The target is a resolvase from Methanobrevibacter, possibly just one domain of it.

Target sequence: MSEDKIKVHITEALTSKKIIEITEAYPSLEIITCSKSIYNRIPKKYLSALEQLDITVKVEYNQGAKPKYSKELIEKVIKLKENGLTPKEIADIVELSTKKTYYILEKYSDIKLNNYKRKYTKEEKENIKQLKKEGLKPNKISEITNIPIRTIYYILNKK

Starting minibinder: SKEIMKEIIYLLEDMKEIIEEIKSIIDNVKNGDNGESEEEAREEIIMLLKQLRVAMVLIIKLLQ

In silico complex, binder last:
């Protein structure tokens, strides 16, 4: 968690606007990572500016650090856990390492509850539902609560 | 070029907003409690000054 505030990965071109946005979002940023293709396209002026700001740009091929597991595999792992199997037993069945299986369980065990859901309290969810009952449209609810409109729809449509 | 000048104008407008925010924080501390302590205001101003520096460094490099 604290490492993410020091390092950020970009998948799009680096512009003045993007640099402002990243540095505003991550005031302690020290490292920007990107693919070699993106790195080669960064204007030298931006690399010079980032260097002066003590921000290092690195080429990093750690695309596997973000889970690339299919939805079907994740659901299978979670279902097996719900049926009482240990992570080791699940790993054997789905042909993953025990470490990767444990990672899936730790990261995604709440995936059915967290689809478009962020860490919103029960009280916040009830407030959103109450605002809908009072006649507010989802876009207005999103504006008032500062919660993304997509999340508002998920909360309101969840049964 | 014209695109560089547009970027510089964007960065200058961002700096203007940051400066106004710093002034607002100082005014709130001077004129009484806005629920923010002097220490919290100082930390916020430092963060905003760091962001101001980002915009300035970008402008300088664009002009070089």
């Amino acid at each position: 968690m604290s490492e993410d505030k020091i390092k950020v990965h970009i998948t799009e071109a680096l512009t003045s606007k993007k640099i402002i946005e990243i540095t505003e979002a991550y005031p302690s940023l020290e490292i920007i990572t990107c693919s070699k293709s993106i790195y080669n396209r960064i204007p030298k002026k931006y690399l010079s500016a980032l260097e002066q700001l003590d921000i290092t740009v690195k080429v990093e091929y750690n695309q596997g650090a973000k889970p690339k597991y299919s939805k079907e595999l994740i659901e299978k792992v979670i279902k097996l856990k719900e049926n009482g199997l240990t992570p080791k037993e699940i790993a054997d069945i789905v042909e993953l390492s025990t470490k990767k299986t444990y990672y899936i369980l730790e990261k995604y065990s709440d995936i059915k509850l967290n689809n478009y859901k962020r860490k919103y309290t029960k009280e916040e969810k009830e407030n959103i539902k109450q605002l809908k009952k009072e006649g507010l449209k989802p876009n207005k609810i999103s504006e008032i609560t500062n919660i993304p409109i997509r999340t508002i729809y998920y909360i309101l449509n969840k049964k | 070029s014209k695109e560089i000048m547009k970027e510089i104008i964007y960065l200058l407008e961002d700096m203007k907003e940051i400066i106004e925010e710093i002034k607002s924080i100082i005014d709130n501390v001077k004129n009484g409690d806005n629920g923010e302590s002097e220490e919290e205001a100082r930390e916020e101003i430092i963060m905003l000054l760091k962001q101001l520096r980002v915009a300035m460094v970008l402008i300088i490099k664009l002009l070089q």

All structures and effects described here are computed, and none has been measured by experiment.

Step 1 combines I4R and V54M, and for this variant, binding to the target probably deteriorates sharply. In the parent (the best design so far), I4 only grazes target K45, while V54 sits against target T23 and L53. The variant cannot be placed reliably on the target. Methionine may be too long for the valine's spot, but the two mutations cannot be judged separately.

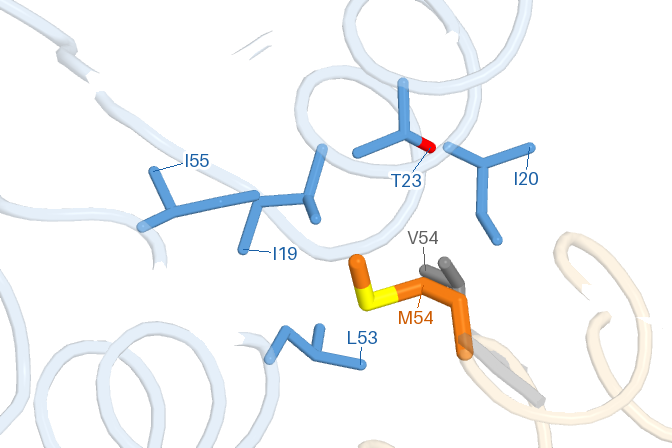
V54M overlaid on the parent's pose near target I19, I20, T23 and L53, with the old side chain gray, the new one orange and target residues blue. The close-ups each come from a single predicted structure, whose polar contacts are dashed; some don't hold up in repeat predictions, and the text doesn't count them.

Step 2 is Q51W, under which the interface is predicted to become weaker. Binder Q51 hydrogen-bonds to target T23 and to the backbone of target I20 and E24. With tryptophan, no dependable binding mode emerges, perhaps because the rigid double ring is too bulky so close to the target helix.

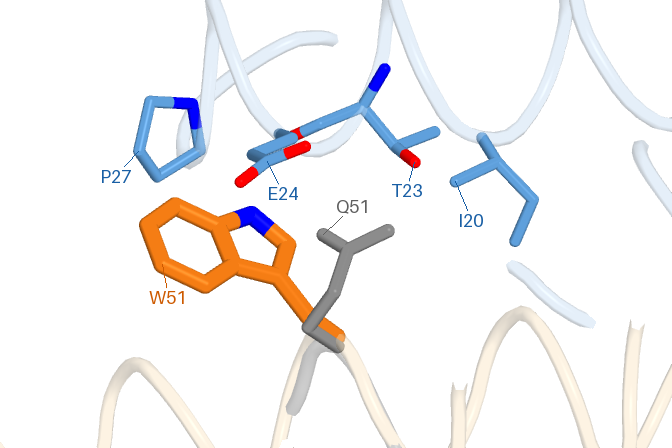
Q51W overlaid on the parent's pose near target I20, T23, E24 and P27.

After M47Y in step 3, the binder is expected to hold the target more tightly than the parent does. Binder M47 hardly reaches target P27. Tyrosine lies against target P27, I149, R150 and Y153 and hydrogen-bonds to the backbone of target E24, so a ring with a polar tip seems well suited here. Binder E21 also gains contact with target Y154, and binder S24 and I25 with target N157. M47Y is carried forward.

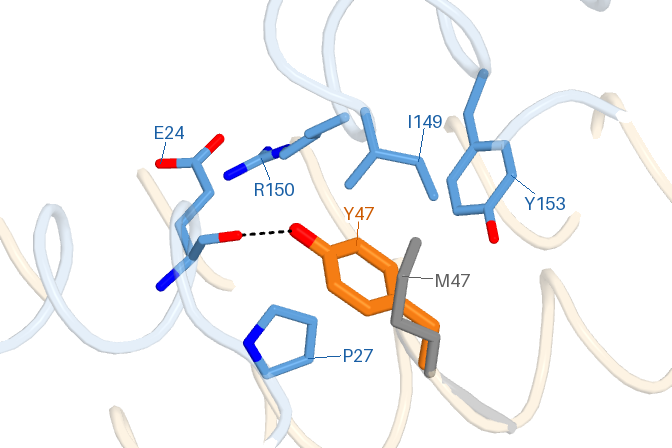
M47Y among target E24, P27, I149, R150 and Y153, with the old binder laid onto the new pose.

Step 4 pairs L11R with L48Y, and the predicted verdict is greatly reduced binding. Binder L11 rests on target S16 and I20, whereas binder L48 just brushes target R150. The variant has no trustworthy placement. A long, charged arginine in a hydrophobic contact is a plausible cause, though L48Y may contribute.

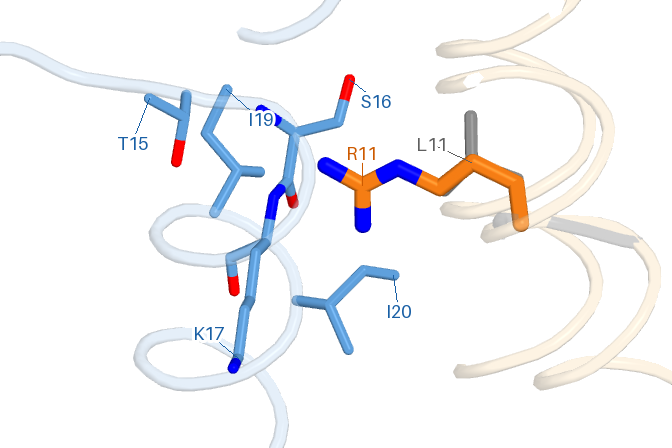
L11R overlaid on the parent's pose near target S16, K17, I19 and I20.

If G35Y is applied in step 5, binding is predicted to go down. Binder G35, in the loop, is only marginally in contact with target K132. Tyrosine reaches target Y153 and hydrogen-bonds to target N157, but binder D14 and E21 lose their salt bridges to target R150, and binder I25 leaves target N157. These losses apparently outweigh the gains, which include new hydrogen bonds from binder E7 and K61.

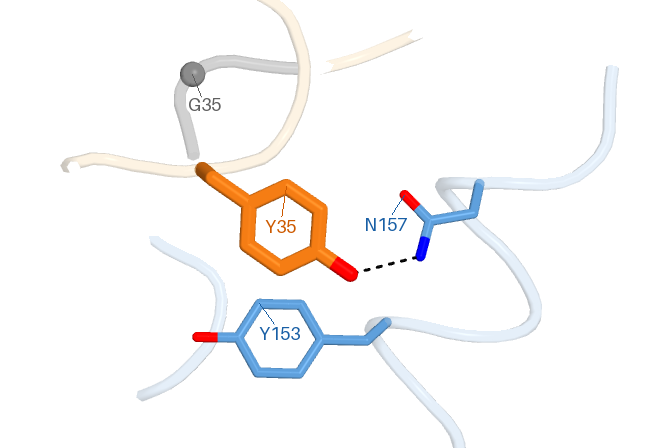
G35Y beside target Y153 and N157, with the old binder laid onto the new pose.

Step 6 brings N28W and K61D, and binding for this variant probably deteriorates severely. Binder N28 hydrogen-bonds to the side chain and backbone of target N157. Binder K61 lies along target K45, S48 and A49 and hydrogen-bonds to S48. The variant's position is uncertain, and either mutation could be responsible: tryptophan lacks asparagine's compact amide, and aspartate offers little nonpolar surface.

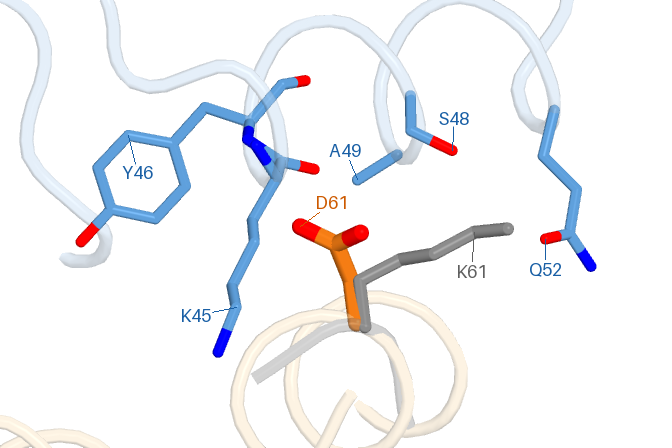
K61D overlaid on the parent's pose near target K45, Y46, S48, A49 and Q52.

Step 7 is N28T alone, under which the modelled interface becomes weaker. Threonine gives up the hydrogen bonds to target N157 and finds no lasting replacement. Binder S24 and I25 also let go of that residue, and binder E21 loses its salt bridge to target R150. Being polar is apparently not enough here, and the amide's reach and geometry may matter.

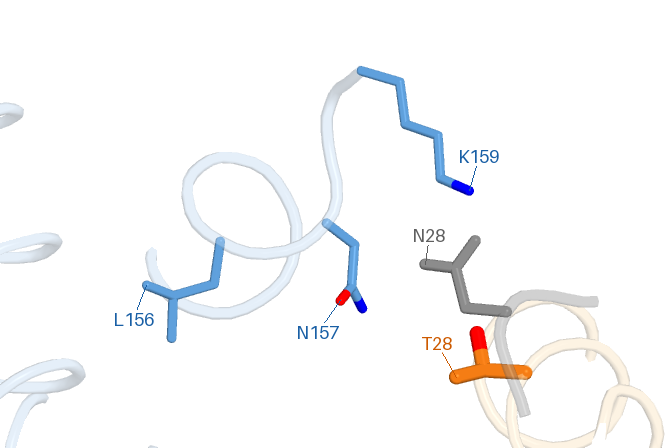
N28T near target L156, N157 and K159.

After I25N in step 8, the binder is predicted to grip the target more loosely than the parent does. Binder I25 leans on target N157, while asparagine makes no stable contact. Binder E21 loses target R150 and Y154, and binder S24 loses its bond to the target N157 backbone. The isoleucine may help seat this whole stretch of the first helix.

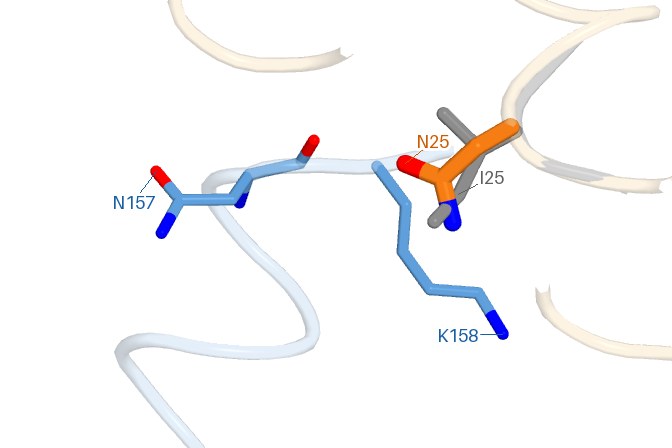
I25N near target N157 and K158, with the old binder laid onto the new pose.

Step 9 is L62F, and the computed verdict is much reduced binding. Binder L62 makes a backbone hydrogen bond with target K45, which phenylalanine could in principle keep, yet the variant finds no reliable pose. That contact does not explain the result, though the ring may lack room.

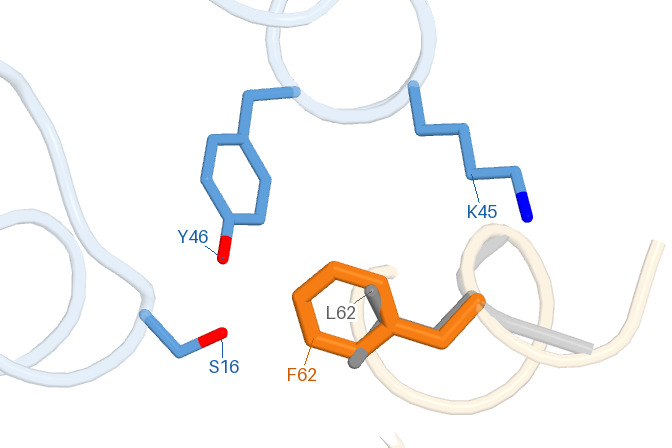
L62F overlaid on the parent's pose near target S16, K45 and Y46.

If E7M is applied in step 10, binding is expected to go down steeply. Binder E7 hydrogen-bonds to target Y46, and the methionine variant cannot be placed with any certainty. Methionine has similar length but is a poor hydrogen-bond acceptor, which suggests that the carboxylate is what counts.

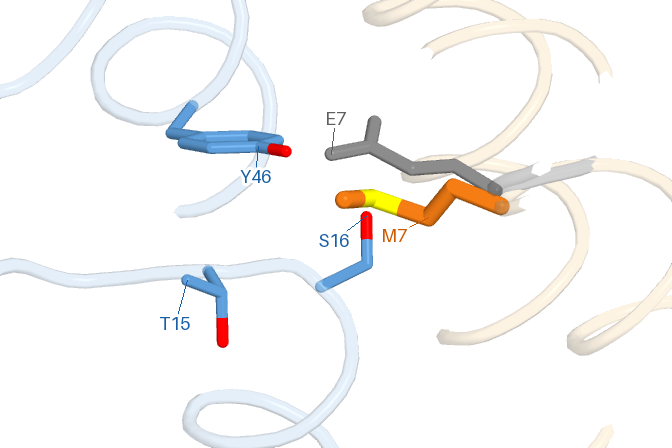
E7M overlaid on the parent's pose near target T15, S16 and Y46.

Step 11 combines I4V and I25V, and for this variant, binding probably deteriorates. Neither valine keeps up a contact, so binder position 4 loses its faint touch on target K45 and position 25 its hold on target N157. Binder D14 and E21 also lose their salt bridges to target R150. The resemblance to I25N suggests that position 25 needs isoleucine's reach, although I4V may share the blame.

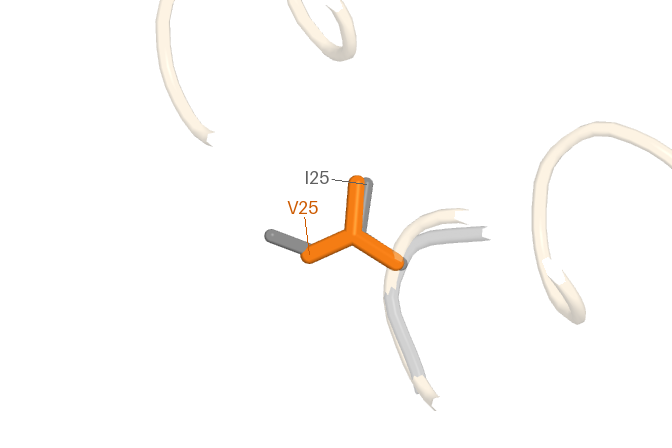
I25V, with the old binder laid onto the new pose and no target residue close enough to draw.

Under E21Q in step 12, the interface is predicted to become neither stronger nor weaker. Binder E21 forms a salt bridge with target R150 and rests on target Y154. Glutamine keeps the Y154 contact and hydrogen-bonds to the R150 backbone instead, while binder E7 gains a bond to target S16. The charge seems dispensable when other polar contacts take over. The parent keeps E21.

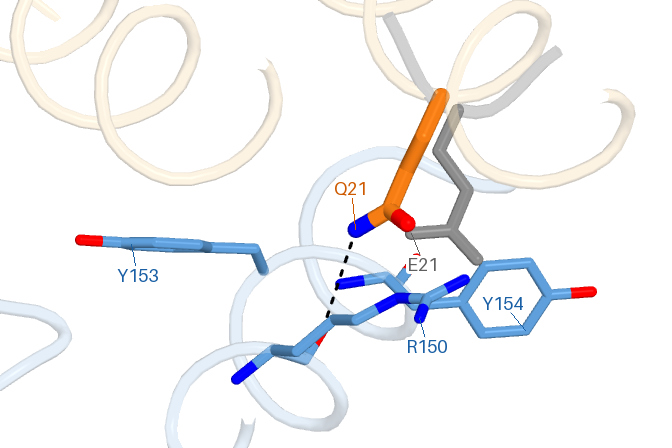
E21Q beside target R150, Y153 and Y154.

After E44A and K61F in step 13, the binder is expected to hold on more tightly than the parent does. Binder A44 keeps the glutamate's contact with target Y153 but not its hydrogen bond to target N157, which gains a bond from binder E36. Binder F61 gives up lysine's contact with target K45 and bond to S48, and spreads over target S48, A49 and Q52. Binder L62 also meets target Y46. A flat ring may suit this helix surface, but neither mutation is tested alone. Both are carried forward.

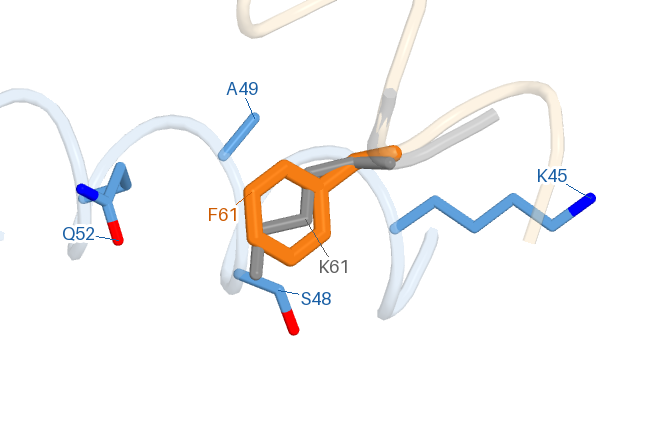
K61F beside target K45, S48, A49 and Q52.

Step 14 is F61L, and the predicted verdict is sharply reduced binding. Leucine touches target K45 and A49 but leaves S48 and Q52 uncovered. Farther away, binder N34, E36 and L48 lose contact with target L156, N157 and R150, respectively. Hydrophobicity alone seems insufficient at binder position 61, where the ring's breadth probably matters.

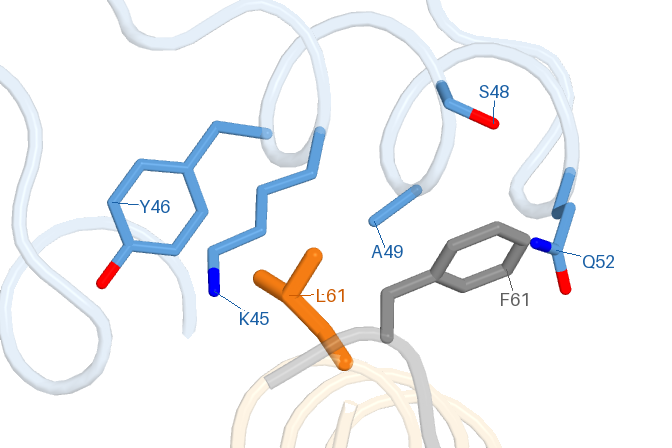
F61L beside target K45, Y46, S48, A49 and Q52.

If L11F is applied in step 15, predicted binding falls a long way. The parent's L11 fits against target S16 and I20, whereas the phenylalanine variant has no convincing pose. Together with the L11R variant, this suggests a snug site with little room for anything larger than leucine.

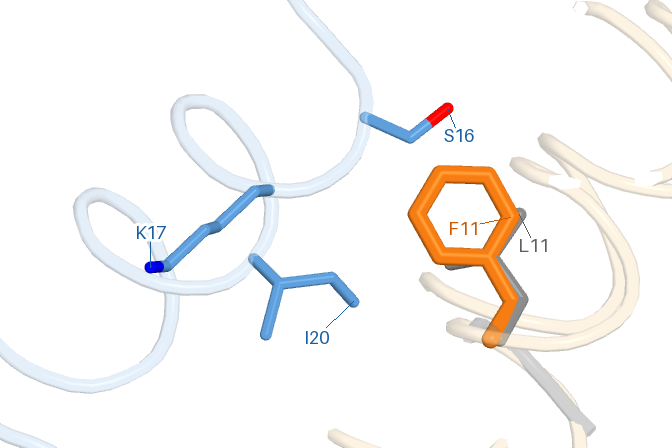
L11F overlaid on the parent's pose near target S16, K17 and I20.

Step 16 is I18T, and for this variant, binding probably improves. Binder I18 merely rests against target R150, while threonine hydrogen-bonds to it. A short side chain with a hydroxyl plausibly makes a better neighbor for the charged arginine. Binder E40 gains contact with target K132, and the improvement comes despite binder N34, E36 and L48 losing their contacts. I18T is carried forward.

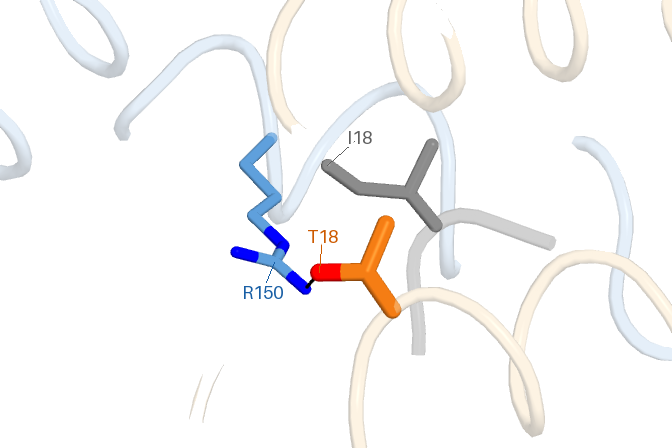
I18T beside target R150.

Step 17 combines T18Q and A55F, under which the interface is predicted to become much weaker. Binder Q18 touches target R150 without threonine's hydrogen bond. Binder F55 presses on target I20, which alanine scarcely reached. Meanwhile binder Y10, E40 and Y47 lose target K17, K132 and R150, respectively. The lost bond, crowding by the new ring, or both could be responsible.

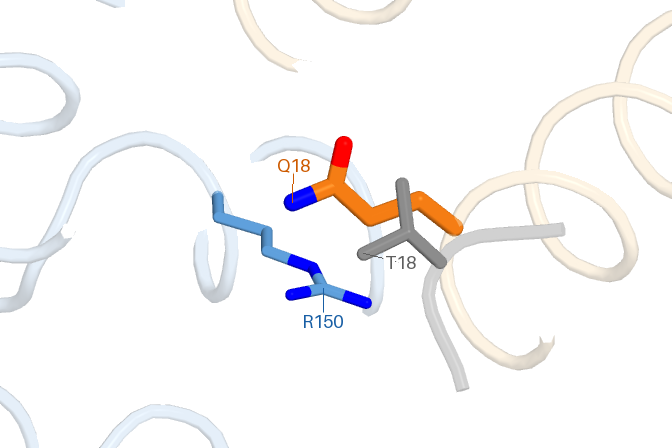
T18Q beside target R150.

After D14V and Q51L in step 18, the modelled binder holds the target more tightly than the parent does. Binder D14 only skims target I20 and R150, while valine settles against I20, a natural hydrophobic partner. Binder L51 stays against target E24 but drops glutamine's hydrogen bonds, so those are apparently not essential. Binder E43 gains a salt bridge to target K132. The credit cannot be divided, and both mutations are carried forward.

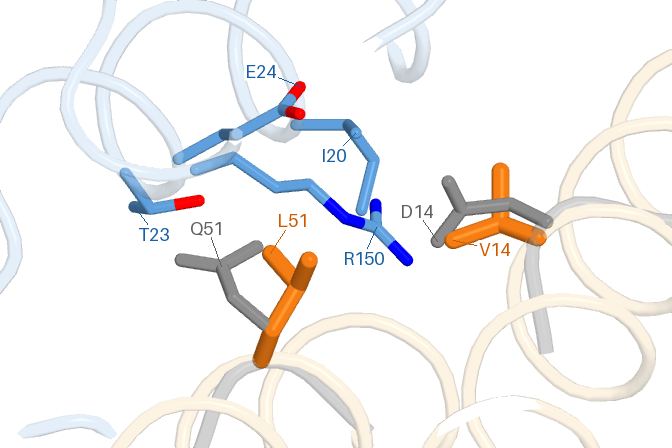
Q51L and D14V near target I20, T23, E24 and R150.

Step 19 pairs N28Y with R53K, and the computed verdict is greatly reduced binding. Binder Y28 abandons the bond to the target N157 backbone and lies against target K132, P138 and Y153. Binder K53 still touches target L53 but lacks arginine's bond to the target Q52 backbone. The binder shifts, gaining some contacts but losing others, including the bond from its T18 to target R150. Either mutation may drive the move.

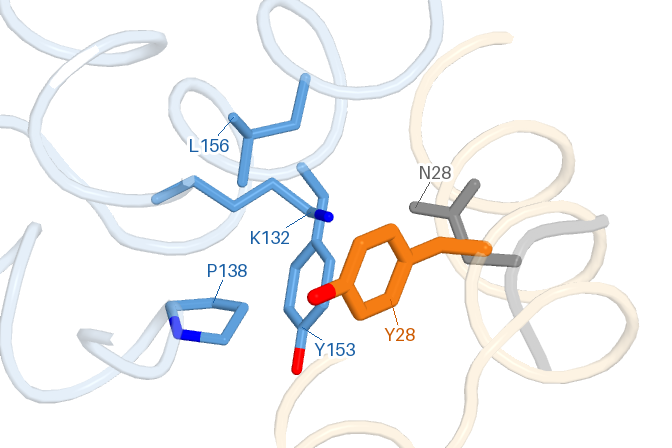
N28Y near target K132, P138, Y153 and L156, with the old binder laid onto the new pose.

The best design is the one from step 18, carrying D14V, I18T, E44A, M47Y, Q51L and K61F. Its modelled interface is confident, and it is predicted to bind far better than the starting design.

Final sequence: SKEIMKEIIYLLEVMKETIEEIKSIIDNVKNGDNGESEEEAREAIIYLLKLLRVAMVLIIFLLQ

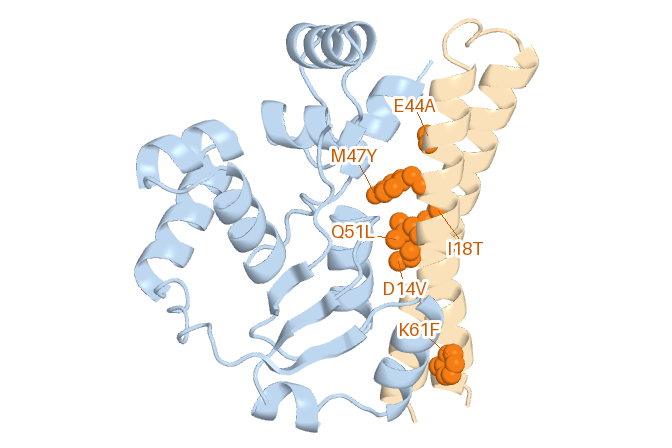
The final complex, with the target pale blue, the binder pale orange and the side chains that differ from the start as orange spheres.

The predictions favor a binder that covers two regions of this target. On the helices running through target S16 to E24 and K45 to L53, they favor closely fitting nonpolar side chains: binder L11, V54 and L62, a broad ring at 61, and V14 and L51 as a pair. Binder V57 and L58 also line this surface but are untested. At its edge, binder E7 supplies a carboxylate for target S16 and Y46.

Around target R150, Y153 and N157, the preferred chemistry is more polar. Binder Y47 links the two regions with its ring and hydroxyl, T18 offers a short hydrogen-bonding partner for target R150, and position 21 accepts glutamate or glutamine. Binder I25 and N28 hold target N157, and every variant replacing either is predicted to bind less well.

The predictions argue against larger rings at binder positions 11, 51 and 62, methionine at 7, leucine at 61 and tyrosine at loop position 35. They also disfavor adding a local contact at the cost of the network around target R150 and N157.